Scientist: The target is a polymerase beta nucleotidyltransferase domain-containing protein from the Parcubacteria group.

Target sequence: MLNLTEEQKTRLKVVAEKYSLKFVVAHGSYATGKEHKGSDLDIAVLGIKEIPFHKQLELHGDLANIFGDNEIRELDLKELNKTDALFRYLVVRDGVLLCGNNADYEEFKAYARRDFELSKDLFDLEELLVKKQNKLLHRAYA

Starting nanobody, numbered sequentially along the chain: QVQLQESGGGLVQPGGSLRLSCAASGTSFISDAMGWYRQAPGKERELVASIFKDGSTSYAESVEGRFTISRDNVKNTLYLQMNSLKPEDTAMYYCRDLDTDSWGQGTQVTVSS

Predicted complex (target, then binder):
Amino acid sequence: MLNLTEEQKTRLKVVAEKYSLKFVVAHGSYATGKEHKGSDLDIAVLGIKEIPFHKQLELHGDLANIFGDNEIRELDLKELNKTDALFRYLVVRDGVLLCGNNADYEEFKAYARRDFELSKDLFDLEELLVKKQNKLLHRAYA
Amino acid sequence: QVQLQESGGGLVQPGGSLRLSCAASGTSFISDAMGWYRQAPGKERELVASIFKDGSTSYAESVEGRFTISRDNVKNTLYLQMNSLKPEDTAMYYCRDLDTDSWGQGTQVTVSS
């Protein structure tokens, strides 16, 4: 289970303001309390706008100064603006808000759940269409 | 409750320097975490620099290498040394106590020829 000191919370607030983040979320095993030796510390962020790659590297460094990043526990950072629907769903399913506006996070959770359900439906339809196509091809060659 | 007072603002030519000060008043000390913010006309307030009691600092990209935040815990004072000032640095500068979320009233910095 991830527990932040008051100093860590204040440092995280400063980092969030520096990079214009709407929120910072822990996810994965440290968010669910199922971490073990060697588990990564999984952090996801949402910027007000897409964060350029070089700034993501700086952000990782600044977060590493707060939480640590080493061979025993690596810090994994994902910027949510360009992730897939499954990943966003898993983040919000298990995520613990560390910093940011709670209303922004609640809005994002609603979006991520809806987006995942739409993506799942389209994937299921795609599978049915592929099976139908293969069936038609087997008839043509049989 | 912390009350903060900024000073040291003014009019300066491009390339010049200014040193801002922020002092806590009353019975309070500045907290372990302090910051400088600025707000230019028509823009939102932005973080410029932060400092913690252990001396660790962070800077906005636009001021890195030109501005230096520091604190004197004996004098209970926060400083912002601003060098190589540009017209883009023109703003109202605010001191903020990050632990109590207290703001000063601001000091104007104007960089103009």

Colleague: Every structure and outcome here is a prediction, untested by experiment.

Scientist: How does the binder mutant S56T/R96E do, changing CDR2 and CDR3?

Colleague: The starting design has no reliable pose, so neither old residue has known partners. The mutant ranks worse. It has no reliable pose either, so contacts can't explain why.

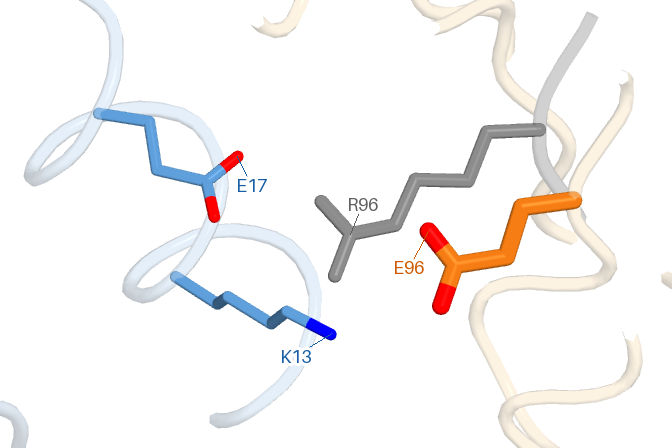
R96E near target K13 and E17, with the old side chain gray, the new one orange and target residues blue. The close-ups each come from a single predicted structure, whose polar contacts are dashed; some don't hold up in repeat predictions, and the text doesn't count them.

Scientist: What about L98F in CDR3?

Colleague: L98 likewise has no assignable contacts. The swap is computed to be favorable and gives the new running best. A defined pose appears, with F98 resting against target K13 and V14 and making a backbone hydrogen bond to K13. The ring probably covers this nonpolar patch better than leucine.

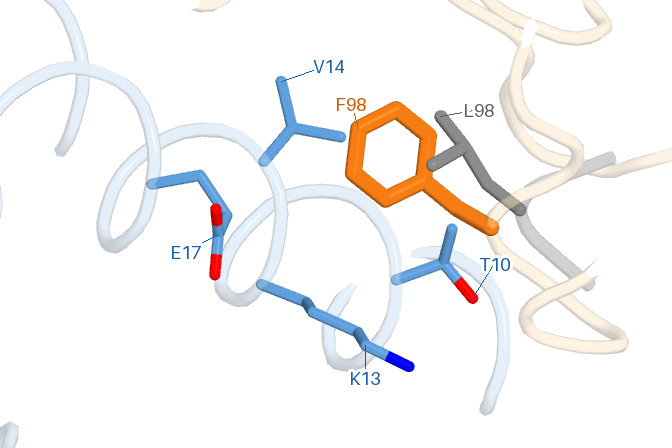
L98F with target T10, K13, V14 and E17.

Scientist: With F98 kept, what does D32N/A33L do in CDR1?

Colleague: D32 lies against target E7 and T10, while A33 grazes T10 and V14. The mutant ranks far worse and has no dependable pose. Leucine may be too bulky there, though the two swaps can't be separated.

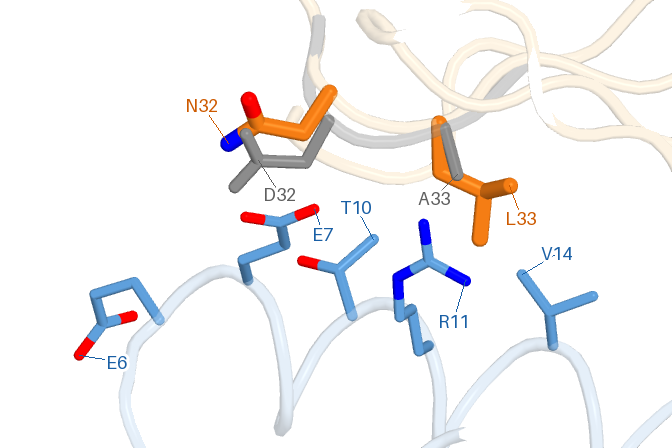
D32N/A33L overlaid on the earlier pose, with target E6, E7, T10, R11 and V14.

Scientist: And F52Y in CDR2?

Colleague: F52 sits against target R11 and V14. The calculation strongly disfavors the swap, and the pose becomes uncertain. The added hydroxyl may be hard to accommodate in this version of the binder.

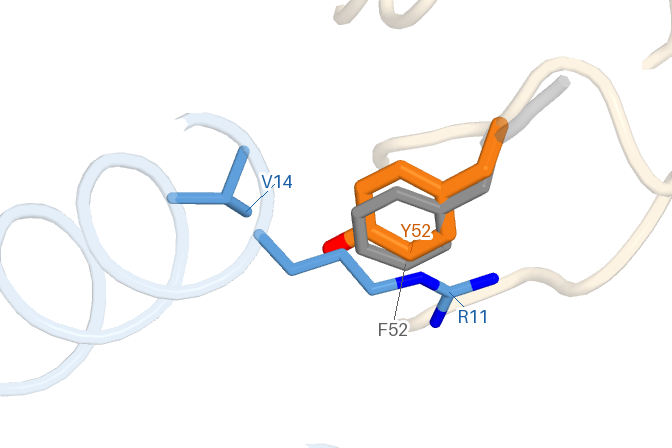
F52Y overlaid on the earlier pose, with target R11 and V14.

Scientist: Suppose the CDR3 ring becomes an amide, F98N?

Colleague: F98 covers target K13 and V14. This ranks far worse, with no clear placement. Asparagine still has a backbone for hydrogen bonding, so the missing nonpolar surface is the likelier cause.

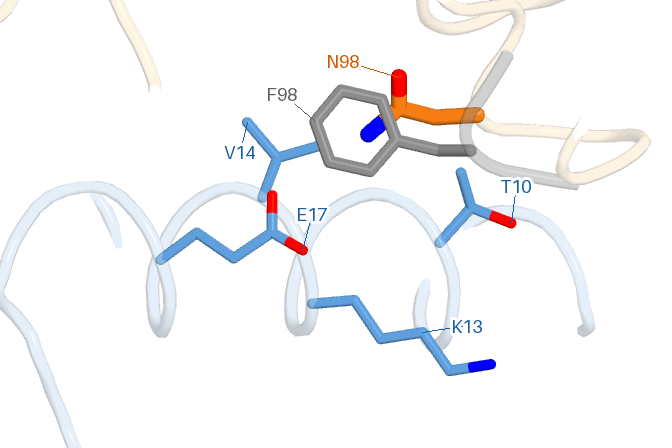
F98N with target T10, K13, V14 and E17.

Scientist: What happens with S58A in CDR2?

Colleague: S58 hydrogen bonds to target K18. The swap is computed to be very unfavorable, leaving no trustworthy pose. Only a hydroxyl is removed, which suggests that K18 needs an acceptor here.

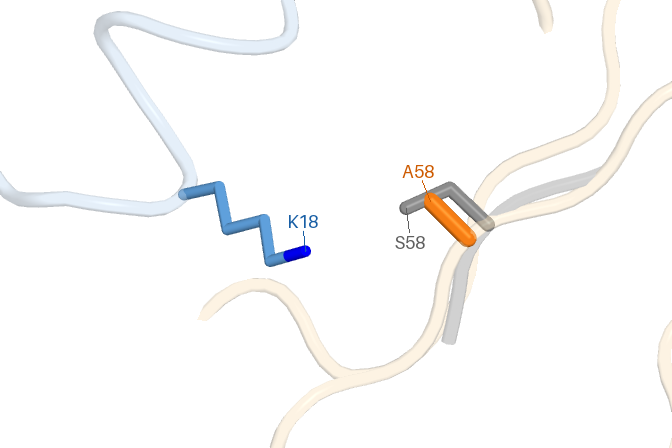
S58A with target K18.

Scientist: How about D32N/S58N?

Colleague: D32 touches target E7 and T10, and S58 bonds to K18. The pair ranks far better and becomes the running best. Both asparagines preserve those contacts. Binder D54 no longer sits close to the like-charged target E7, although two contacts also go: binder S56's hydrogen bond to target R11 and binder E61's salt bridge to target K55. Less repulsion around E7 may explain the gain, but neither swap can take sole credit.

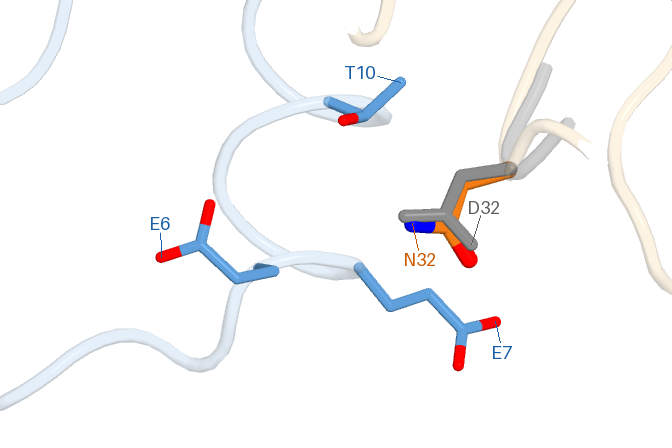
D32N with target E6, E7 and T10.

Scientist: Building on N32, N58 and F98, what of A33S/D54I?

Colleague: A33 brushes target T10 and V14, and D54 in CDR2 forms a salt bridge with R11. The mutant is heavily disfavored, and its pose is unresolved. Isoleucine cannot pair with arginine's charge, a plausible cause, though the serine may contribute.

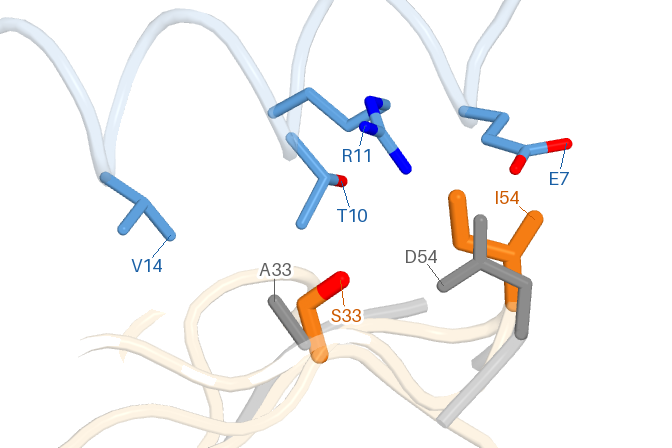
A33S/D54I overlaid on the earlier pose, with target E7, T10, R11 and V14.

Scientist: And S50H/D101F?

Colleague: S50 in CDR2 only skims target V14, while D101 in CDR3 makes a salt bridge to K13. Together the swaps rank far worse, with no firm pose. Losing the charge pair could be responsible, as could crowding from histidine.

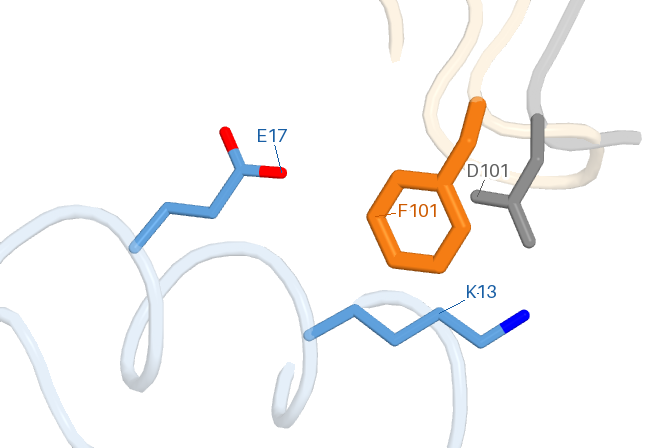
D101F with target K13 and E17.

Scientist: What does D99M do on its own?

Colleague: D99 in CDR3 hydrogen bonds to target T10. The swap is computed to be strongly unfavorable. The binder adopts a different pose, where M99 just reaches target V14. That suggests the polar contact helps set the binder's orientation.

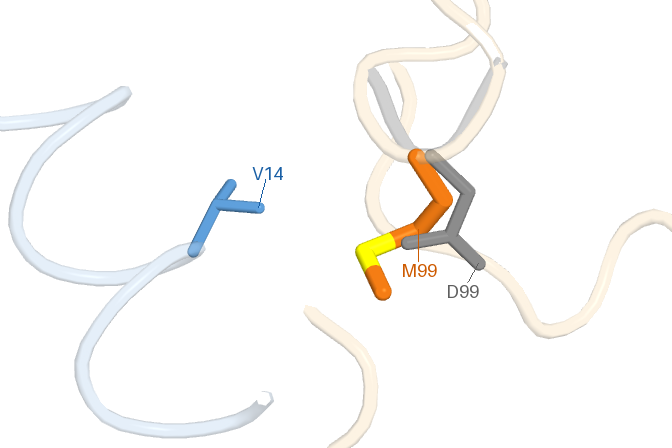
D99M with target V14, the old binder overlaid on the new pose.

Scientist: How does F52Y/R96N fare?

Colleague: F52 contacts target R11 and V14, and R96 in CDR3 forms a salt bridge with E17. The mutant ranks much worse and cannot be placed reliably. Asparagine gives up the charge pairing, but F52Y was already disfavored alone, so the cost can't be pinned on R96N.

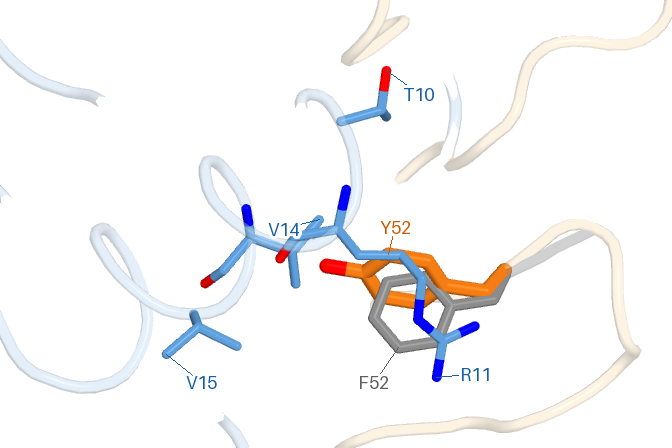
F52Y overlaid on the earlier pose, with target T10, R11, V14 and V15.

Scientist: What about F98W/D99K?

Colleague: In the running best, F98 rests on target V14 and keeps its backbone bond to K13, while D99 bonds to T10. The calculation strongly disfavors the pair, and no clear pose emerges. Tryptophan may be too large, or lysine may be repelled by target K13.

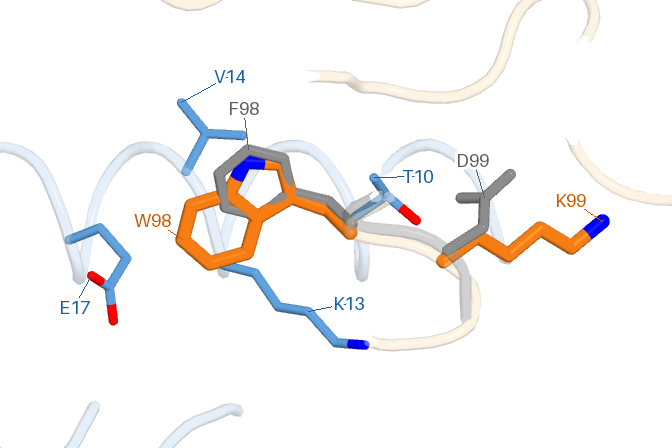
F98W/D99K overlaid on the earlier pose, with target T10, K13, V14 and E17.

Scientist: And S50L/F98Y?

Colleague: Both old residues meet target V14, S50 only lightly, and F98 also bonds to K13. This mutant ranks far worse, without a settled pose. Both swaps add bulk, so crowding around V14 is possible.

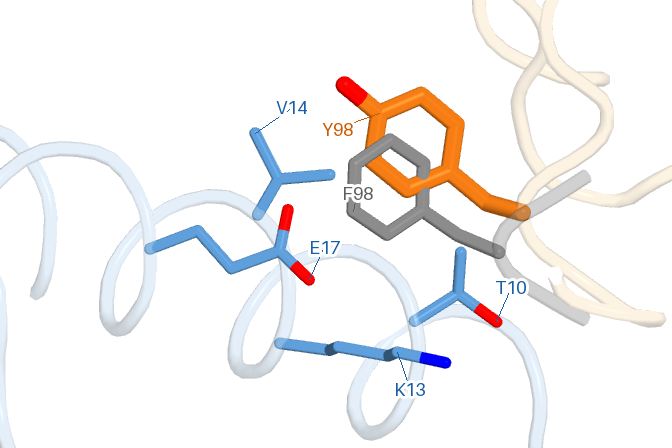
F98Y with target T10, K13, V14 and E17.

Scientist: What comes of D54Y/F98M?

Colleague: D54 pairs with target R11, and F98 engages K13 and V14. The combination is computed to be very unfavorable, with an uncertain pose. It removes both a salt bridge and the ring over V14, and either loss might suffice.

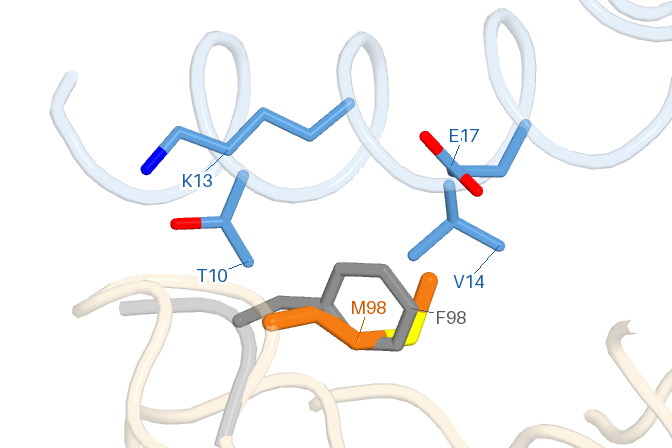
F98M overlaid on the earlier pose, with target T10, K13, V14 and E17.

Scientist: And F52P/F98A?

Colleague: Both phenylalanines lean on target V14, with F52 also against R11 and F98 bonded to K13. The mutant ranks far worse and has no credible placement. The smaller residues probably leave V14 uncovered, and proline may distort CDR2.

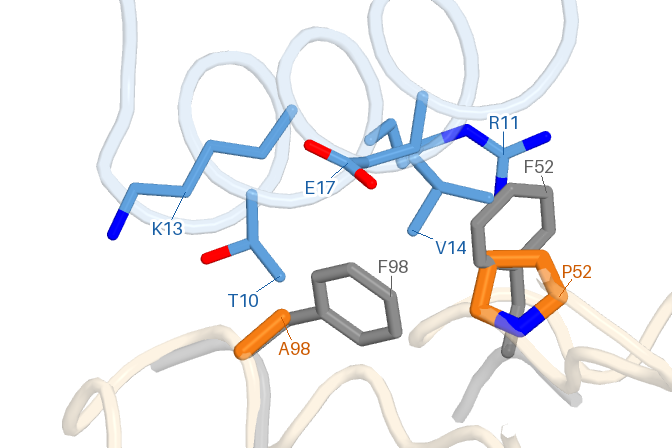
F52P/F98A overlaid on the earlier pose, with target T10, R11, K13, V14 and E17.

Scientist: How does S56T/N58K compare?

Colleague: S56 now makes only glancing contact with target R11, and N58 hydrogen bonds to K18. The pair is strongly disfavored, and confidence in the pose is lost. Lysine puts a positive charge where K18 seems to want an acceptor, though threonine may also matter.

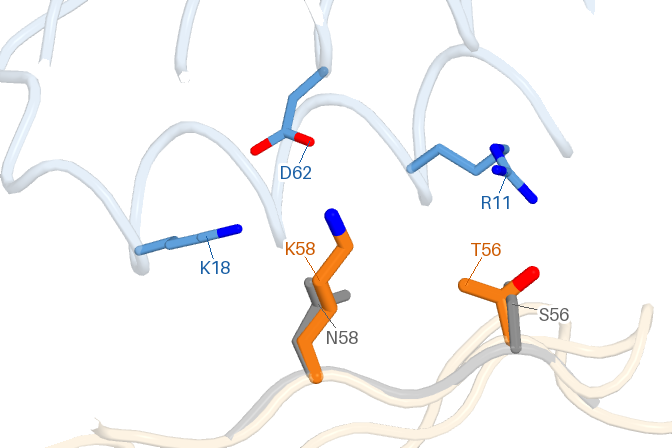
S56T/N58K overlaid on the earlier pose, with target R11, K18 and D62.

Scientist: What about F52Y/S56G?

Colleague: F52 lies on target R11 and V14, and S56 grazes R11. This mutant ranks better and becomes the running best. Y52 retains the ring's contacts, while G56 has no consistent partner. Binder N58 now also packs against target K18, and binder E61 regains its salt bridge to target K55. Tyrosine was disfavored in both earlier mutants, which had S56, so glycine may give it room or let the loop adjust. S56G alone is untested, so that remains an inference.

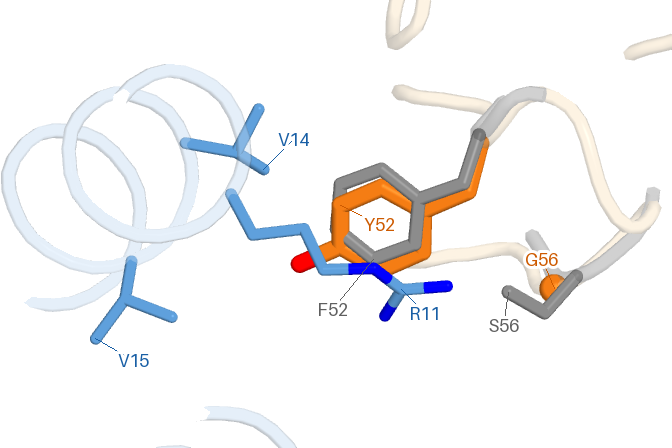
F52Y/S56G with target R11, V14 and V15.

Scientist: Which design is best overall?

Colleague: That one. It carries D32N/F52Y/S56G/S58N/L98F, ranks far better than the start and has a confidently predicted interface.

Final sequence: QVQLQESGGGLVQPGGSLRLSCAASGTSFISNAMGWYRQAPGKERELVASIYKDGGTNYAESVEGRFTISRDNVKNTLYLQMNSLKPEDTAMYYCRDFDTDSWGQGTQVTVSS

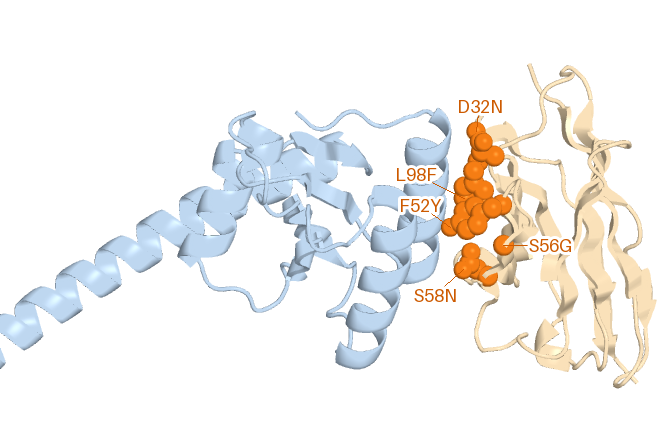
The final complex, with the target pale blue, the binder pale orange and side chains that differ from the start as orange spheres.

Scientist: So what does this target want from a binder?

Colleague: The predictions favor aromatic cover over a helical patch centered on target V14, surrounded by matching polar groups. That means phenylalanine at binder position 98 and a ring at 52, with tyrosine favored only alongside G56.

Around that core, binder D54 pairs with target R11, D101 with K13, R96 with E17 and framework E61 with K55. The binder's framework also meets target E17, through a hydrogen bond from Y37 and packing from L47. Binder D99 hydrogen bonds to target T10, position 58 suits an acceptor for target K18, and neutral N32 sits beside the acidic target E7.

The clearest things to avoid, from single swaps, are a small polar residue at binder 98, alanine at 58 and methionine at 99. The predictions also argue against enlarging binder 33 or 50, breaking the salt bridges of 54, 96 or 101, and putting lysine at 58 or 99, though that evidence comes only from paired swaps.